# Editing a nanobody against streptogramin A acetyltransferase

The target is streptogramin A acetyltransferase from Bacteroidota, or possibly one domain of it: MKLLIREFYRNMKMFFYRAYYRLDNVDKTFYMGGKSLISRDLVAEEYVYIGPNCTIYAGVKIGKYTMFAPEVKVIGDDHNYDQPGLPIIFSGRPEQKETIIGRDVWVGYGAIVTKGITIGDGAIIAANSVVTKDVEPYSIVGGVPAKFIKFRFNAEEIKIHQEMLNKNHRELNLGTKNLTK

The starting nanobody, numbered sequentially like the target rather than by an antibody scheme: QVQLVESGGGSVQAGGSLRLSCAASGNTSSIKAMGWFRQAPGKEREGVAALNPETGLTYYADSVKGRFTVSLDNAKNTVYLQMNSLKPEDTALYYCAARTGGALGRPLDPEYWDYWGQGTQVTVSA

A model of the two together, with the target as the first chain:
Amino acid sequence: MKLLIREFYRNMKMFFYRAYYRLDNVDKTFYMGGKSLISRDLVAEEYVYIGPNCTIYAGVKIGKYTMFAPEVKVIGDDHNYDQPGLPIIFSGRPEQKETIIGRDVWVGYGAIVTKGITIGDGAIIAANSVVTKDVEPYSIVGGVPAKFIKFRFNAEEIKIHQEMLNKNHRELNLGTKNLTK
Amino acid sequence: QVQLVESGGGSVQAGGSLRLSCAASGNTSSIKAMGWFRQAPGKEREGVAALNPETGLTYYADSVKGRFTVSLDNAKNTVYLQMNSLKPEDTALYYCAARTGGALGRPLDPEYWDYWGQGTQVTVSA
């Protein structure tokens, strides 16, 4: 009874948030823990969670199961800076790439991800890190600028995890754990 | 300090198969990934396939998925590219490459690769 009422309130909250933020390209299971600045073109697959006070600029795609802690920023609208004789304000902007964040990525509290990079499946971004380059799948990275720390899993474990990621979420045998915590 | 020697190139009819080999020598313990790139006349070098032996993950360009397979023989420090169902657009000079740097970066981006072979020509006739 109390779990059904809580689920109802969570579903209603997200109906309001999707309408308010104009989020037409997110899965019905997408969840926001609170208010954030989110571009309306966000693409989010199933069971993506965004903590409160995040900032997500245009051109971002997020794979299933990915979690953002609070105060995560996916930003950057940079100018060219490598043209001698031209100040930055007059140097224009490079062609903008999409920002792709993979499946089952954990982006730690307050991390900054610059636009136009790819964060591979299963990666972990440590709290307060600044990620300026692509992140290989299953890497744990951290720091300012972020650097490789270690892989999350060994090769055998990655094989198991990748097989799980390739399944539909309804096929997962996760027991009775709360999937949206 | 890593040397890469490709072999196995040649001419084949469309629909055929080739297997490329690349033997690594020198400071091979420093190698973090091996892969294959190609360059057709008038085009930029592009990534074809790569393998990270620490993670066991493989990476493929969309244009070759399902047709090409990258593999590694750790005992021989040799990476292979099995190319099946070849098409005329696969015609290119194929390069073996090795990466010794950290994990940040795109696996099929040539910028992130440190050592290169001389290339082996693959020609696919209609």

All structures and binding effects here are computed, and none has been measured.

## 1. What do Gly105→Arg and Arg106→Lys do together?

The modelled interaction gets weaker. In the starting design, these CDR3 residues both hold the target's Asp134, Gly105 by a hydrogen bond between backbones and Arg106 by a salt bridge. The candidate has no reliable placement, so neither edit can be singled out, and the starting design remains the current lead.

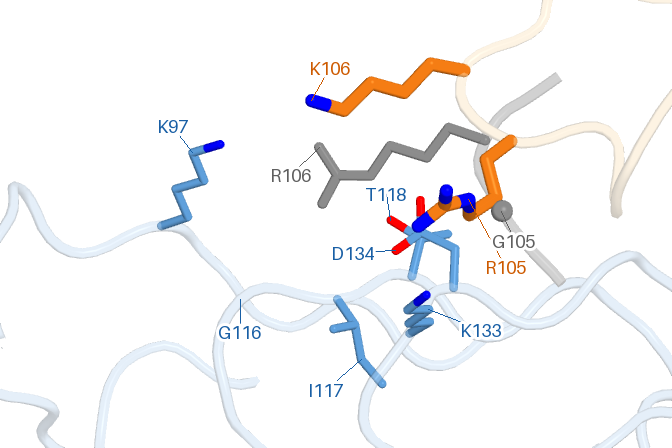
Gly105→Arg and Arg106→Lys near target Lys97, Lys133 and Asp134, with old side chains gray, new ones orange and target residues blue. Dashes in these pictures mark polar contacts in a single prediction; the text counts only contacts that most of the models share.

## 2. How does Arg99→Leu fare alongside Gly105→Asn?

The pair brings a predicted loss. Arg99 in CDR3 forms a salt bridge with the target's Glu136, which uncharged leucine cannot do. Asparagine may also restrict the backbone that lets Gly105 reach target Asp134. Either could matter, but the new binding position is too uncertain to tell.

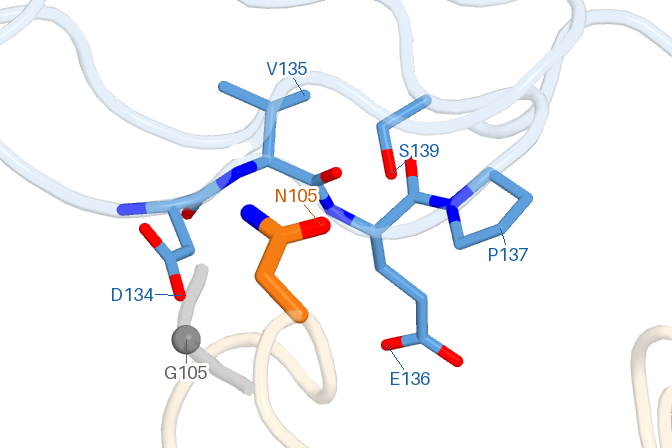
Gly105→Asn, overlaid on the earlier pose, near target Asp134, Val135 and Glu136.

## 3. What follows from Thr55→Asn?

A weaker modelled interaction follows. Thr55 in CDR2 rests against the target's Phe151 and Ile158. The candidate does not dock convincingly, perhaps because asparagine offers this hydrophobic patch a polar amide in place of threonine's methyl-bearing branch.

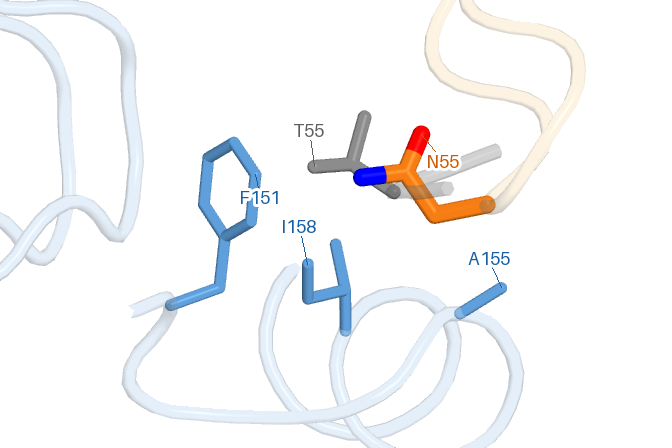
Thr55→Asn, overlaid on the earlier pose, near target Phe151, Ala155 and Ile158.

## 4. What happens with Leu57→Ile and Leu104→Ile?

The result is a predicted loss. Leu57 in CDR2 lies against target Pro137 and Ile158, while Leu104 in CDR3 meets target Val135, Val141 and Lys147. Isoleucine is similarly hydrophobic but branches closer to the backbone, so shape may matter at one or both sites. No trustworthy complex emerges to show which.

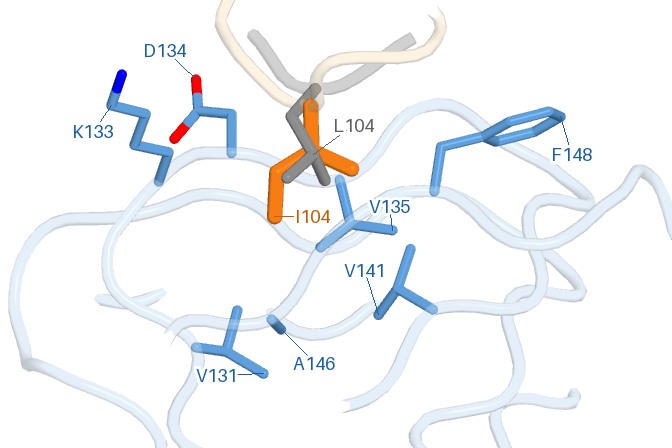
Leu104→Ile near target Val135, Val141 and Phe148.

## 5. What is the effect of Ala103→Gly?

The modelled interaction gets much stronger. Ala103 in CDR3 leans on the target's Glu136, Phe148 and Phe151. Glycine gives up that packing, and its backbone instead hydrogen-bonds to Glu136, including that residue's own backbone. Removing the methyl group probably gives the loop the room or flexibility to make these bonds. This candidate becomes the current lead.

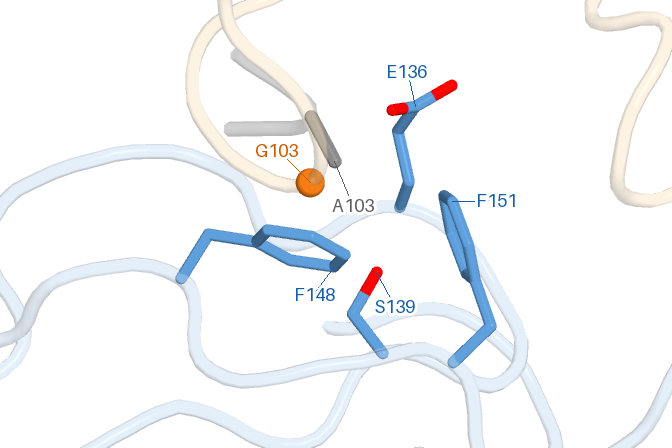
Ala103→Gly near target Glu136, Phe148 and Phe151.

## 6. How do Tyr59→Phe and Tyr112→Phe perform?

They produce a large predicted loss. In the current lead, Tyr59 of CDR2 hydrogen-bonds to target Glu136 and touches Pro137, while Tyr112 of CDR3 rests on target Lys133. Both edits keep the ring and remove its hydroxyl. Losing the bond to Glu136 is a plausible cause, though the edits come together and the candidate's position is unresolved.

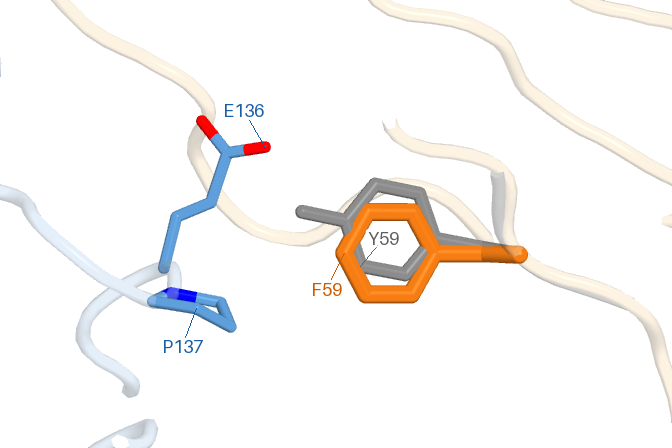
Tyr59→Phe, overlaid on the earlier pose, near target Glu136 and Pro137.

## 7. What comes of Leu57→Val with Arg106→Lys?

The modelled interaction gets much weaker. Valine may be too short to span the target's Pro137 and Ile158 as Leu57 does. Lysine keeps the positive charge that Arg106 presents to target Asp134, but without a dependable structure its contribution is unknown.

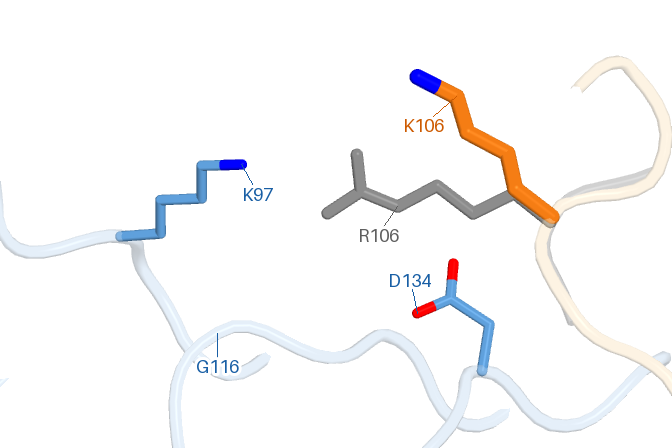
Arg106→Lys, overlaid on the earlier pose, near target Lys97, Gly116 and Asp134.

## 8. What if Thr55→Tyr accompanies Leu57→Val?

This gives a large predicted loss. The binder's Thr55 and Leu57 both touch Ile158 on a target helix. Tyrosine could crowd that surface while valine leaves a gap, although no credible pose is available to confirm either. Every candidate that replaces Leu57 has lost ground, always with a second edit present.

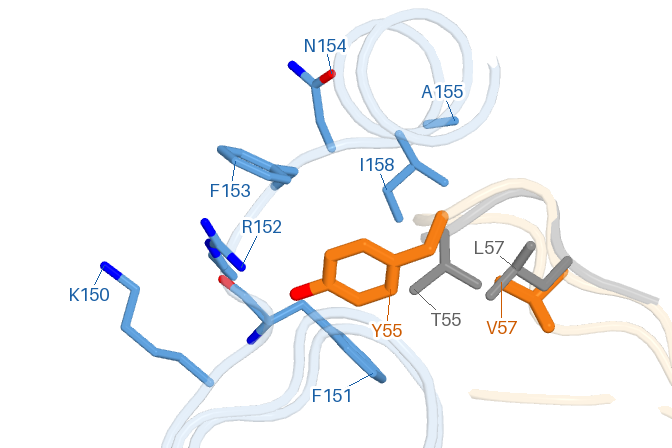
Thr55→Tyr and Leu57→Val, overlaid on the earlier pose, near target Phe151, Ala155 and Ile158.

## 9. What does Leu104→Asp do?

It makes the modelled interaction much weaker, and the binder's placement becomes uncertain. Leu104 sits against the target's Val135, Val141 and Lys147. Aspartate is shorter and charged, and shedding its water beside the valines would probably cost more than any attraction to the lysine repays.

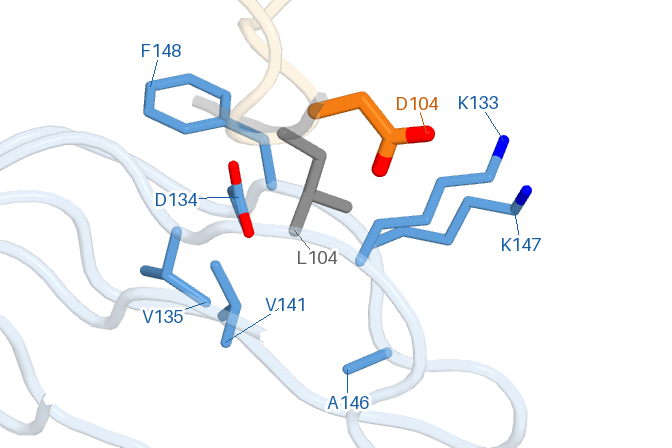
Leu104→Asp near target Val135, Val141 and Lys147.

## 10. How does Tyr112→Trp turn out?

The predicted loss is large. Tyr112 lies against the target's Lys133, and tryptophan substitutes a bulkier ring system with no hydroxyl. The earlier phenylalanine lacks that group too, so the hydroxyl may matter. With no well-defined complex, the contacts cannot settle the cause.

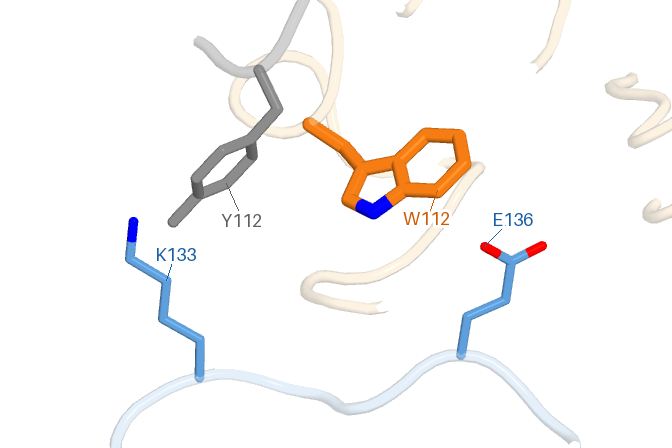
Tyr112→Trp near target Lys133 and Glu136.

## 11. What results from Pro53→Lys with Arg106→Lys?

There is a predicted gain, and both edits enter the current lead. Position 53 in CDR2 has no lasting target contact before or after. Lys106 keeps the packing and salt bridge with target Asp134 and avoids arginine's close approach to the positively charged target Lys97, although the binder's Gly103 loses part of its hydrogen bonding to target Glu136.

Less repulsion may help, but Lys106 also appears in losing candidates 1 and 7, so neither edit alone earns the credit.

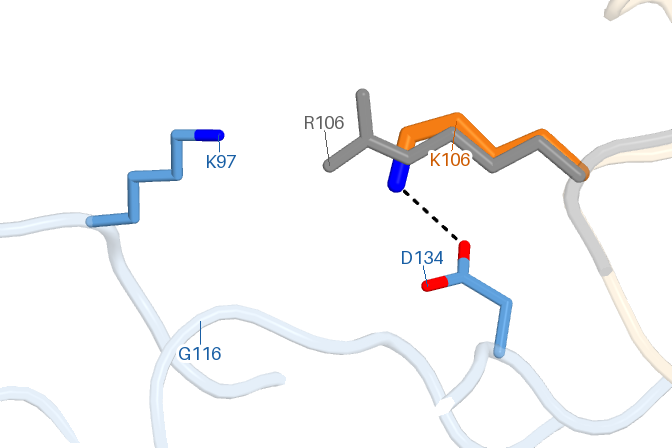
Arg106→Lys near target Lys97, Gly116 and Asp134.

## 12. Where does Leu104→Val take the design?

The modelled interaction gets weaker. In the current lead, Leu104 touches target Val135, Val141, Lys147 and Phe148, whereas valine exchanges Val135 for Lys133. The binder's Arg99 and Lys106 lose their salt bridges to target Glu136 and Asp134. New hydrogen bonds from binder Tyr59 and Tyr112 to Glu136 apparently do not compensate. The shorter side chain may seat the loop differently.

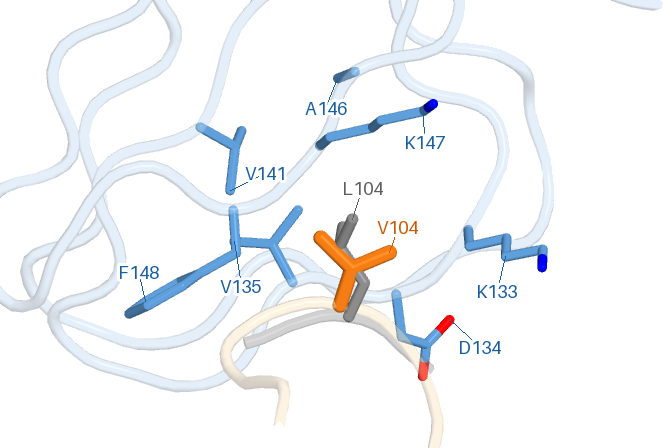
Leu104→Val near target Lys133, Val135, Val141 and Phe148.

## 13. What about Leu104→Val with Lys106→Arg?

The combination brings a large predicted loss. Val104 lets go of target Val135 and Val141, and binder Arg99 again loses its bridge to target Glu136. Arg106 bridges to target Asp134 and hydrogen-bonds to the backbone of target Gly116, but it also approaches Lys97 again. The loss exceeds that of Val104 alone, suggesting that lysine suits position 106 better in this setting.

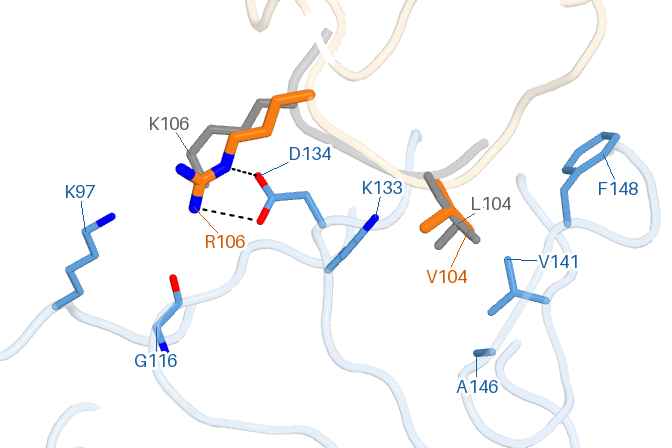
Leu104→Val and Lys106→Arg near target Lys97, Gly116, Asp134 and Val141.

## 14. How do Gly102→Val and Leu104→Val combine?

The modelled interaction gets much weaker. Gly102 in CDR3 only grazes the target's Phe148, while Val102 makes a hydrogen bond with it, backbone to backbone. However, Val104 loses target Val135, and target Glu136 loses both the Arg99 salt bridge and the bond between its backbone and Gly103. Together, the valines may pull the loop out of register.

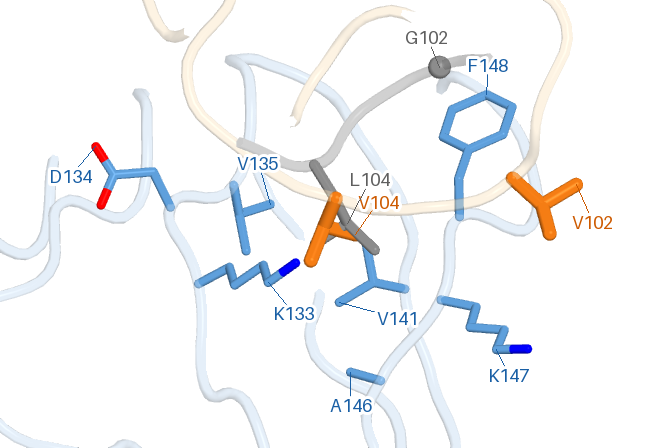
Gly102→Val and Leu104→Val near target Val135, Val141 and Phe148.

## 15. What does Gly56→Glu do by itself?

The modelled interaction stays about level, and the edit is not kept. Gly56 in CDR2 just brushes Ala155 on the target helix, and glutamate packs against it, without forming a salt bridge. Binder Tyr59 and Tyr112 also regain their contacts with target Glu136 and Lys133, respectively. These additions seem to be worth little overall.

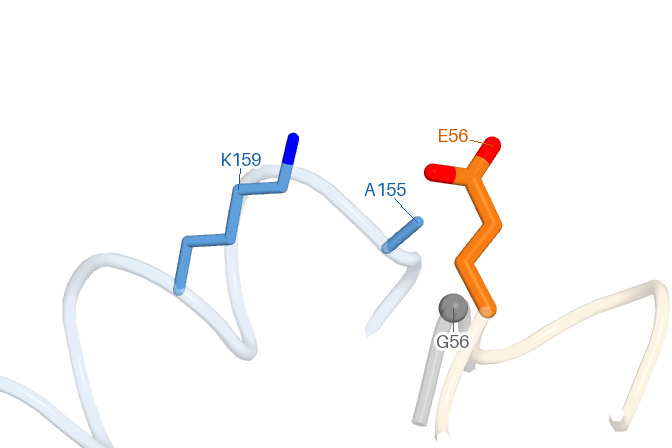
Gly56→Glu near target Ala155 and Lys159.

## 16. What happens when Gly56→Glu joins Gly102→Val?

The pair yields a predicted gain and is carried into the current lead. Glu56 packs against target Ala155 and now forms a salt bridge with Lys159. Val102 covers target Phe148 and Phe151, a hydrophobic surface that glycine left largely unused. Binder Tyr59 and Gly103 also recover hydrogen bonds to target Glu136.

Since Glu56 alone is neutral, adding Val102 makes the difference here. Its poor showing beside Val104 suggests that the benefit depends on Leu104, Glu56 or both.

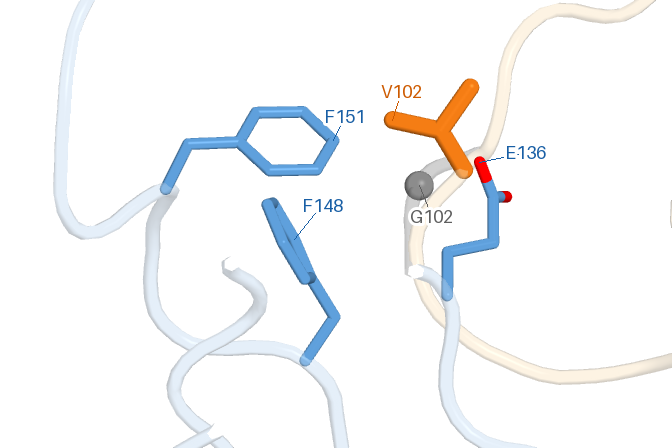
Gly102→Val near target Glu136, Phe148 and Phe151.

## 17. What is the effect of Trp113→Tyr?

The modelled interaction gets weaker. Neither residue at this CDR3 position makes sustained contact with the target, yet the loop's contacts change. Binder Val102 leaves target Phe151 for Lys147 and the Phe148 backbone. Target Glu136 loses the Arg99 salt bridge and the bond between its backbone and Gly103. Tryptophan may support the loop's shape from outside the interface, and it is retained.

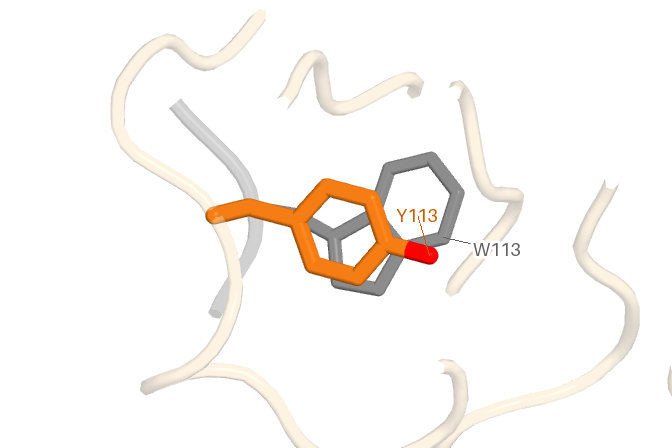
Trp113→Tyr, with no target residue close enough to be drawn.

## The resulting design

Candidate 16 is the best overall, with a confidently modelled interface and a large predicted gain over the start. It carries Pro53→Lys, Gly56→Glu, Gly102→Val, Ala103→Gly and Arg106→Lys.

Its sequence: QVQLVESGGGSVQAGGSLRLSCAASGNTSSIKAMGWFRQAPGKEREGVAALNKETELTYYADSVKGRFTVSLDNAKNTVYLQMNSLKPEDTALYYCAARTGVGLGKPLDPEYWDYWGQGTQVTVSA

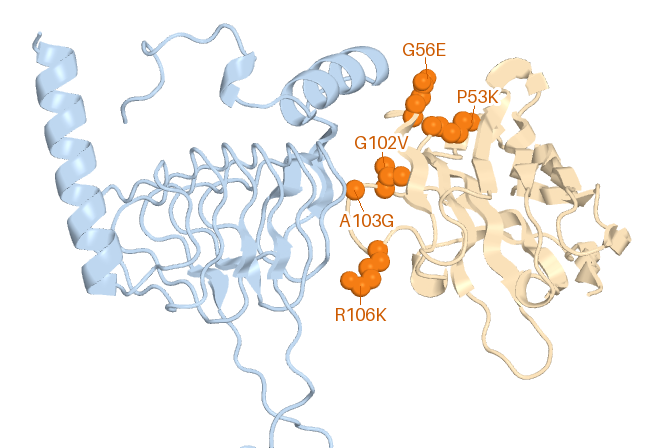
The whole final complex, with the target pale blue, the binder pale orange and side chains that differ from the start as orange spheres.

## What this target wants from a binder

The predictions favor a binder that grips the target's acidic loop at Asp134 and Glu136. Binder Arg99 and Lys106 supply positive charges, Asn52 and Tyr59 supply hydrogen bonds, and glycines at 103 and 105 bond through their backbones. Glycine at 103 is the clearest single improvement.

Around that loop, the models prefer closely fitted nonpolar contacts. Binder Leu104 meets target Val141 and Lys147, and Val102, alongside Leu104 and Glu56, covers target Phe148 and Phe151. Compact Thr55 lies on target Phe151 and Ile158, and Leu57 on Pro137 and Ile158. At the helix, binder Glu56 can pair with target Lys159, though it brings no predicted gain alone.

The predictions argue against shortening Leu104 or making it acidic, placing asparagine at 55, enlarging Tyr112 and trading Trp113 for tyrosine. Replacing Leu57, Tyr59, Arg99 or Gly105 also looks risky, though those edits appear only in pairs. Above all, they disfavor gaining new contacts at the expense of the Arg99 salt bridge and the Gly103 backbone bond to target Glu136.